# Changes to a nanobody directed at an Escherichia fergusonii toxin protein

The target is the polymorphic toxin type 50 domain-containing protein from Escherichia fergusonii.

Target sequence: MDPLGLSRACGTIKWNDKAQRFQGANGRFISRAEAAKKIRINPQKQAGHIQGTPQYNNRLKQGKPTSAFDSQADVDKLVRDTLEHGNPVPNQPGKFDLETGSPVGTGPNGGTQSKVRVHIDSKGEVHGHPAGREL

Starting nanobody, numbered sequentially along the chain: DVQLVESGGGLVQPGGSLRLSCAASESTLRFYIMAWYRQGPGEQRELVAVITPGGGTTYADSVKGRFTISRDNAKNMVYLLMSNLRPEDTAVYYCNRIKGGPWGQGTQVTVSS

Computed backbone of the complex, before any changes:
């Protein structure tokens, strides 16, 4: 416990893997719904996983596409839904999977995917991409 | 494996236009990123244009503004509309999935100077 009664280190949302819960900016546990609503999506990392961006297109021109959401997908909603309702990936702290049942984008081999995977990094920021079996 | 049949090539004068077609043997084409490639004499095959299942496109710099890739998922077809053709566009053109399987025979495009 911080003897000064408050630590500025609790300024970001974090996934506590031992507790299987999110912690808010004050270090207290918060609901998945609150975490999903407040957590910051990393725009630079996310851009490489959205079709039509320069980041994605540079990889596509090389014949080496990333997993990337369709350009018209509601990426913010897909990522936040996965944080709120997705399943933690076993033995992979800070990763969540959600099977949406519908195409969300394409994988690295160019086939259509319907699962979303979200990654939480050490800075408490997230990004997501399509995942799972390519159709 | 899906078999791909390219067609629509031919001999054309500089500045001319051609439309290439790519027909798939099976209806699964619509689920994949599809691409046109070309291979000139003594050259490696190069990526020319790409189209995603959702219709997003990208092009090699050498053809941007002159070529248009499109797809008709209902007919299981991919197209390449080539405009303002130049002698350096002379090549055998192939379609395939990104990281795809066997190549078709291709279709020859010859731009005479």
């Amino acid at each position: 416990m911080d003897p000064l009664g408050l630590s500025r280190a609790c300024g970001t949302i974090k996934w506590n893997d031992k507790a299987q819960r999110f912690q808010g900016a004050n270090g207290r546990f918060i609901s998945r719904a609150e975490a999903a609503k407040k957590i910051r999506i990393n725009p630079q990392k996310q851009a490489g996983h959205i079709q039509g961006t320069p980041q994605y297109n540079n990889r596509l021109k090389q014949g080496k596409p990333t997993s990337a959401f369709d350009s018209q997908a509601d990426v913010d909603k897909l990522v936040r839904d996965t944080l709120e309702h997705g399943n933690p990936v076993p033995n992979q702290p800070g990763k969540f999977d959600l099977e949406t049942g519908s195409p969300v984008g394409t994988g690295p081999n160019g086939g259509t995917q319907s699962k979303v995977r979200v990654h939480i990094d050490s800075k408490g920021e997230v990004h997501g991409h399509p995942a799972g079996r390519e159709l | 494996d899906v078999q791909l049949v390219e067609s629509g090539g031919g001999l054309v004068q500089p500045g001319g236009s051609l439309r290439l077609s790519c027909a798939a043997s099976e209806s699964t084409l619509r689920f994949y990123i599809m691409a046109w490639y070309r291979q000139g004499p003594g050259e490696q095959r190069e990526l020319v244009a790409v189209i995603t299942p959702g219709g997003g496109t990208t092009y090699a710099d050498s053809v941007k503004g002159r070529f248009t890739i499109s797809r008709d998922n209902a007919k299981n077809m991919v197209y390449l509309l080539m405009s303002n053709l130049r002698p350096e566009d002379t090549a055998v053109y192939y379609c395939n999935r990104i990281k795809g399987g066997p190549w078709g025979q291709g279709t020859q495009v010859t731009v005479s100077s």

Every structure and binding outcome here is a computed prediction, and none is a measurement.

## Step 1: T58N

Binder T58, in CDR2, rests against target N57 and L60. Changing it to asparagine scores level with the parent sequence, which is retained. N58 touches only target N57, suggesting that threonine's contact with L60 contributes little.

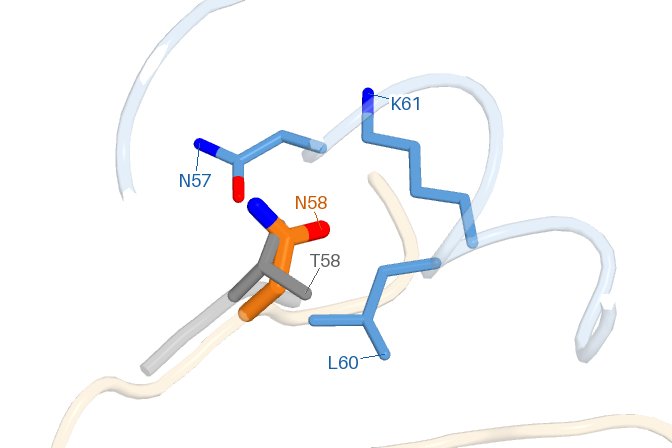
T58N beside target N57, L60 and K61, with the old side chain gray, the new one orange and target residues blue. Here and below, any dashes link polar atoms that lie close in one sampled model; only those that persist from model to model count as bonds in the text.

## Step 2: I98Q

In CDR3, binder I98 lies against target G63 and P65. Glutamine here is expected to hurt greatly and is discarded. Q98 touches target L60 and G63 and hydrogen-bonds to the L60 backbone, but leaves P65. The polar bond apparently cannot replace nonpolar packing against the proline.

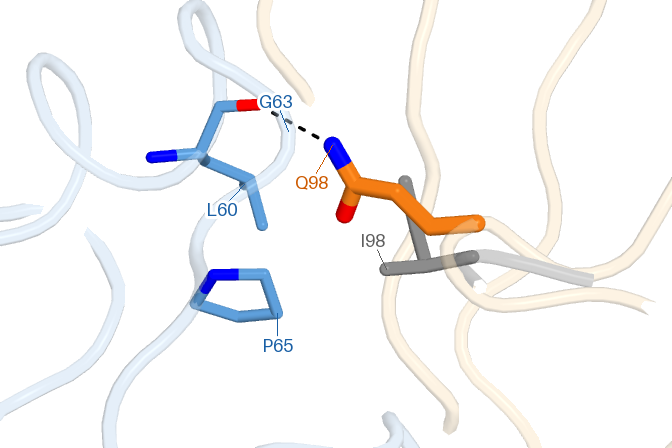
I98Q with target L60, G63 and P65.

## Step 3: Y32H, I33V and P53W

In the binder's CDR1, Y32 touches target G111 and L135, hydrogen-bonding to the latter's backbone. Binder I33 meets target L60, P65, T106 and G110, pairing backbones with G110, while CDR2's P53 touches target T106. The triple change scores far below the parent sequence and is dropped. No reliable binding arrangement emerges, so the loss cannot be traced to one change.

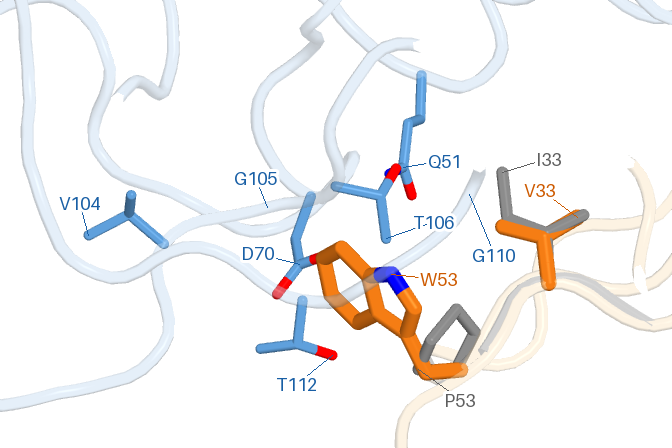
I33V and P53W overlaid on the parent pose, near target Q51, T106, G110 and T112.

## Step 4: F31L, Y32L and I33T

Binder F31 hydrogen-bonds through its backbone to target T112 and touches L135, while its neighbors Y32 and I33 cover target G111, G110 and nearby side chains. Replacing all three is expected to hurt severely, and the parent sequence stands. The binder's placement becomes uncertain, possibly because CDR1 loses aromatic surface and gains a polar group at a nonpolar contact.

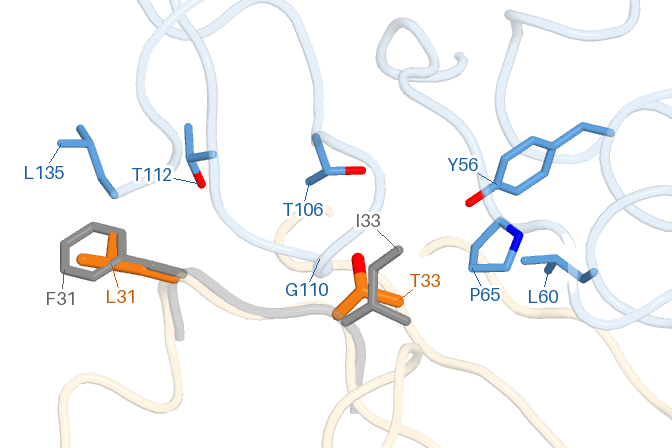
I33T and F31L with target L60, P65, T106, T112 and L135.

## Step 5: Y32E

Glutamate replaces binder Y32, which sits against target G111 and L135. The variant scores far below the parent sequence and is set aside. Its contacts cannot be assigned confidently, but a flexible acid is plausibly a poor substitute for a ring beside the target's terminal leucine.

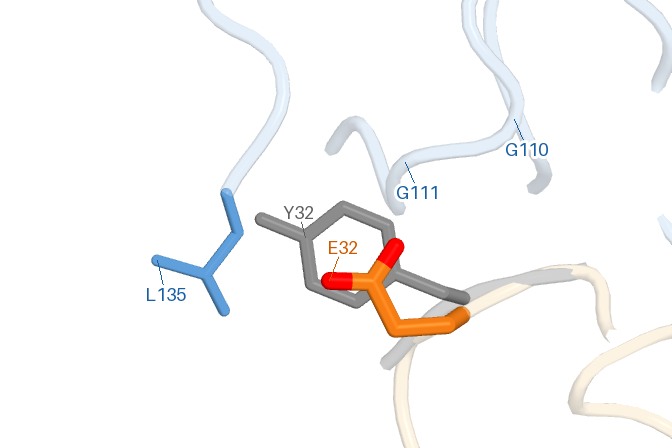
Y32E overlaid on the parent pose, beside target G110, G111 and L135.

## Step 6: P53N

Binder P53, which leans on target T106, becomes asparagine. This is expected to hurt substantially and is not adopted. The model finds no dependable pose. Proline may supply both a compact contact and a restraint on the shape of CDR2.

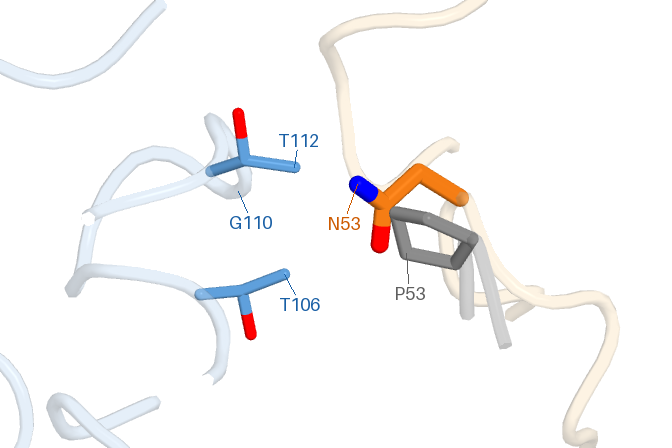
P53N with target T106, G110 and T112.

## Step 7: I98V

Valine shortens binder I98 where it meets target G63 and P65. It scores below the parent sequence, so isoleucine stays. V98 touches target L60 and P65. Elsewhere, binder I33 loses target P65, and binder T58 loses target L60 while gaining a hydrogen bond to N57. The smaller residue seems to unsettle neighboring packing.

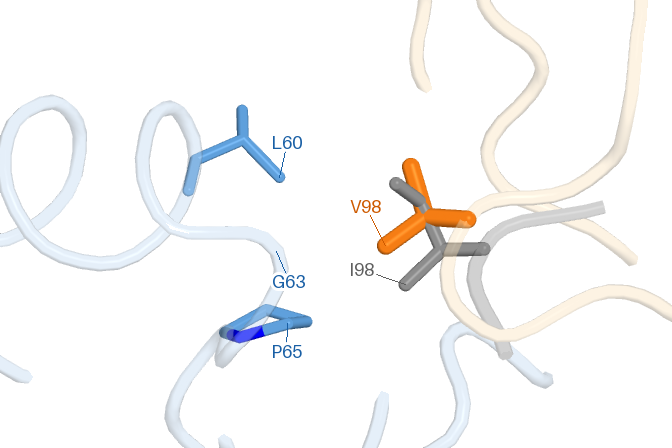
I98V with target L60, G63 and P65.

## Step 8: I98F

Phenylalanine enlarges binder I98 at the same contact with target G63 and P65. The change is expected to hurt and is left out. F98 keeps both partners and adds target L60, so the contacts alone do not explain the result. Isoleucine's shape may simply fit better.

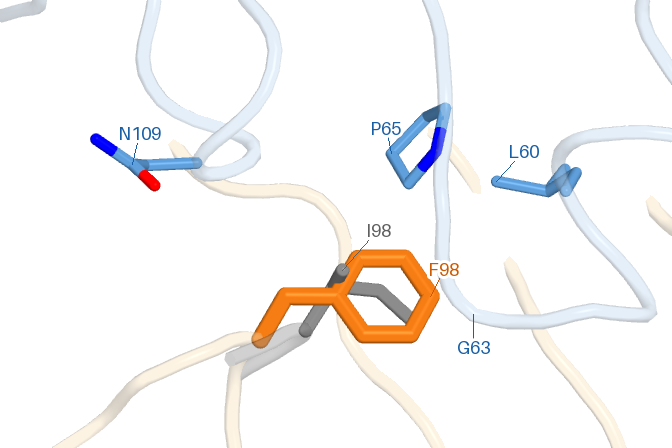
I98F with target L60, G63, P65 and N109.

## Step 9: I33F

Binder I33, nestled among target L60, P65, T106 and G110, becomes phenylalanine. The parent sequence scores far above this variant and is kept. No trustworthy pose results, perhaps because the ring cannot fit while the backbone stays paired with target G110.

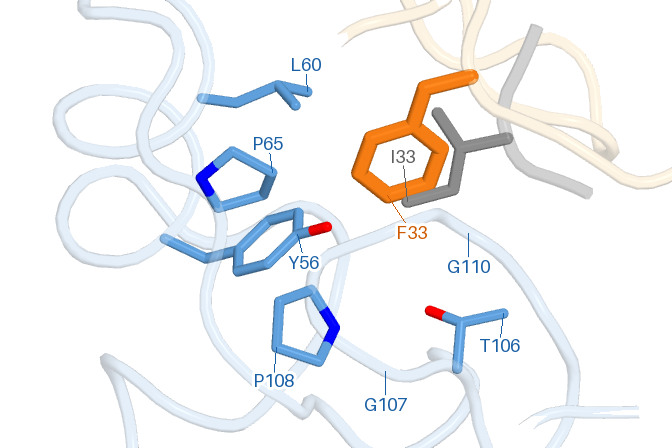
I33F with target Y56, L60, P65, T106 and G110.

## Step 10: F31L, T58I and K99R

Binder F31 engages target T112 and L135, binder T58 touches target N57 and L60, and CDR3's K99 rests on target N109. Together the changes are expected to help, and all enter the parent sequence.

L31 preserves the old contacts and adds packing against target T112. I58 extends to target K61, and R99 adds a hydrogen bond to target N109, although binder T52 loses target Q51. Broader packing and the new bond are both plausible causes, and no single change can be credited.

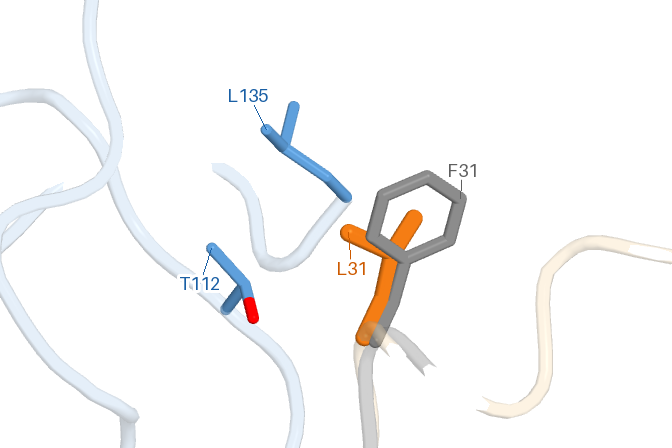
F31L with target T112 and L135.

## Step 11: Y32R, P53A and G54P

Binder Y32 touches target G111, binder P53 meets target T106, and binder G54 only grazes target D70. The combination scores far below the parent sequence and is rejected. Its binding geometry is unresolved. Shifting the proline along CDR2 could distort that loop, though the loss of tyrosine may also contribute.

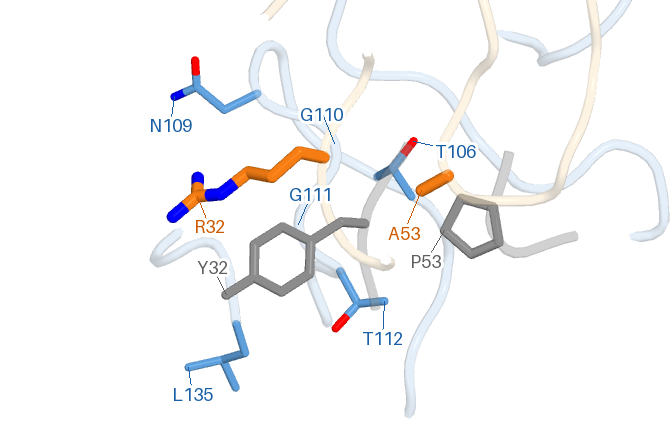
Y32R and P53A with target T106, G111 and L135.

## Step 12: G56I

Binder G56, in CDR2, has no consistent contact with the target. With isoleucine here, the design scores above the parent sequence and takes its place. I56 reaches target Q51, G52 and S71, probably extending the interface onto loop surface that glycine leaves uncovered.

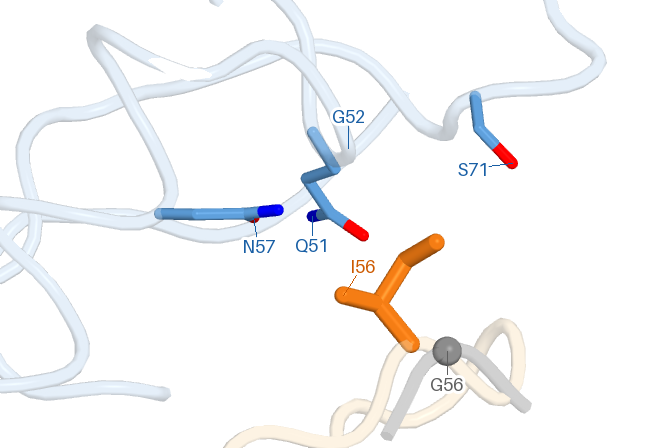
G56I with target Q51, G52, N57 and S71.

## Step 13: I56V

Valine trims binder I56, which spans target Q51, G52 and S71. The change is expected to make little difference, and isoleucine remains. V56 keeps target Q51 and G52 but gives up S71, suggesting that this last contact is dispensable.

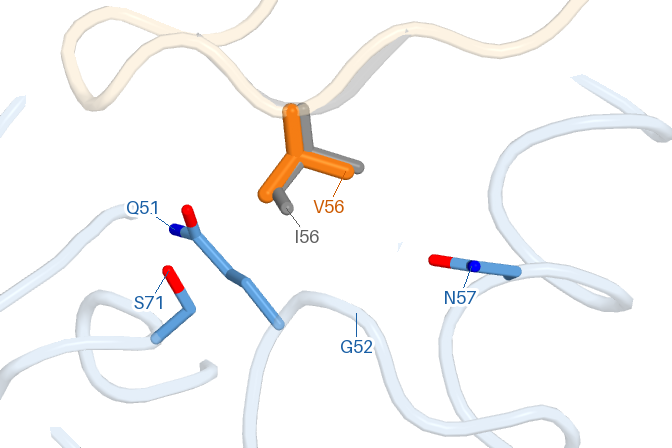
I56V with target Q51, G52, N57 and S71.

## Step 14: Y32R, V50I and I58L

Binder Y32 lies against target G111 and L135. In CDR2, V50 touches target L60, and I58 touches target N57, L60 and K61. The variant scores below the parent sequence and is not carried forward.

I50 and L58 keep the same partners. R32 still meets target G111 but trades packing against L135 for a hydrogen bond to its backbone. Either the missing ring or crowding around target L60 could be responsible.

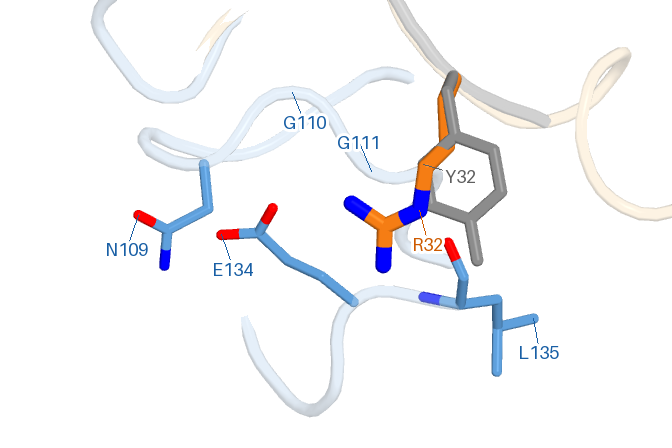
Y32R with target G111, E134 and L135.

## Step 15: I33P

Proline replaces binder I33, which contacts target L60, P65 and T106 and shares a backbone hydrogen bond with G110. This is expected to hurt badly, so the parent sequence is unchanged. The complex has no convincing pose. Proline lacks an amide hydrogen and constrains the chain, which may disrupt the backbone pairing along with the side-chain fit.

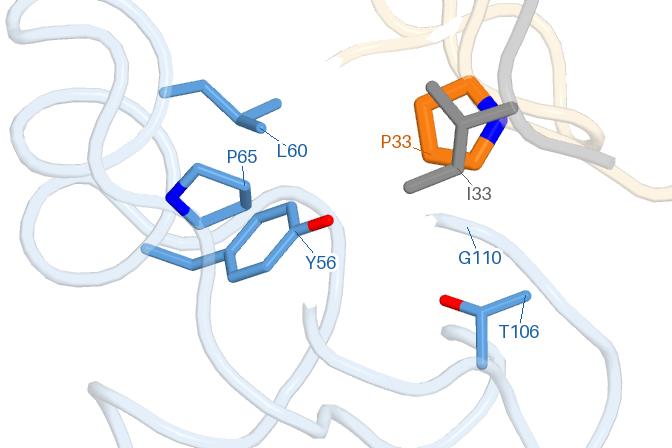
I33P with target L60, P65, T106 and G110.

## Step 16: V50A

Alanine reduces binder V50 at its contact with target L60. The change is expected to help and joins the parent sequence. A50 still touches target L60, and binder I98 now reaches it too. The smaller side chain likely lets the binder settle more closely around this leucine.

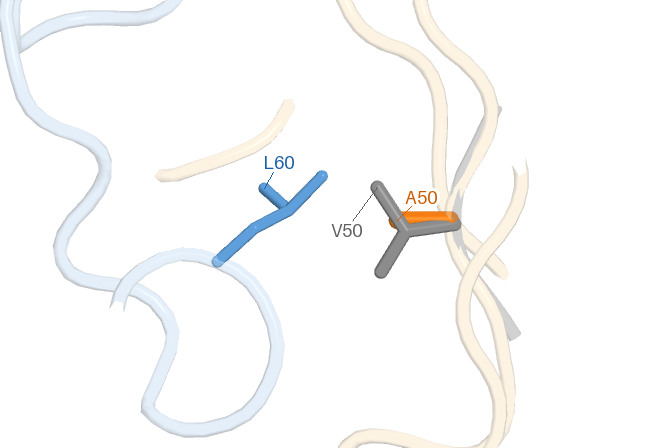
V50A with target L60.

## The design with F31L, V50A, G56I, T58I and K99R

The best design overall is: DVQLVESGGGLVQPGGSLRLSCAASESTLRLYIMAWYRQGPGEQRELVAAITPGGITIYADSVKGRFTISRDNAKNMVYLLMSNLRPEDTAVYYCNRIRGGPWGQGTQVTVSS

It scores far above the starting nanobody, and its interface is predicted with confidence. In this model, binder T52 again touches target Q51 and also hydrogen-bonds to it.

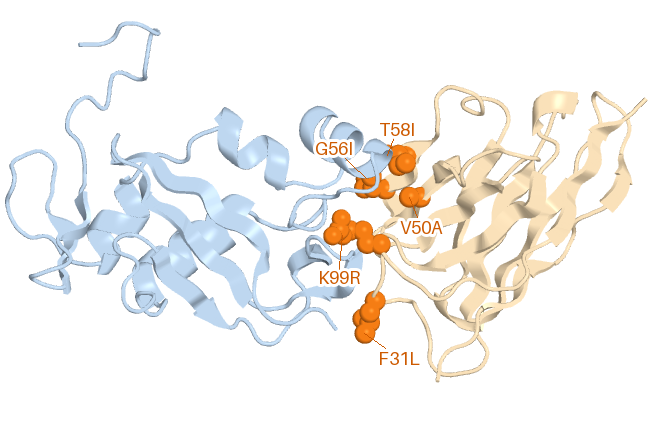
The final complex, with the target pale blue, the binder pale orange and side chains that differ from the start as orange spheres.

## What the predictions favor

The predictions favor a CDR1 whose backbone pairs with target T112 and G110 through binder positions 31 and 33. Position 31 accommodates leucine or phenylalanine. Isoleucine is preferred at 33 and tyrosine at 32, beside target G111 and L135. Every variant replacing either scores lower, though several carry other changes.

Around the target's helical L60 and the nearby P65, fit appears to matter more than bulk. The favored binder has a small alanine at 50 and isoleucine at 98, where both valine and phenylalanine score lower. Its CDR2 keeps P53 against target T106 and presents a branched nonpolar residue at 56 to target Q51 and G52.

Binder I58 on the target helix and R99 at target N109 are supported only as a group with L31. Framework L47 and D61 meet target K61 through packing and a salt bridge, respectively, but their importance is untested.

The changes most clearly expected to hurt binding are phenylalanine or proline at binder position 33, glutamate at 32, asparagine at 53 and glutamine at 98.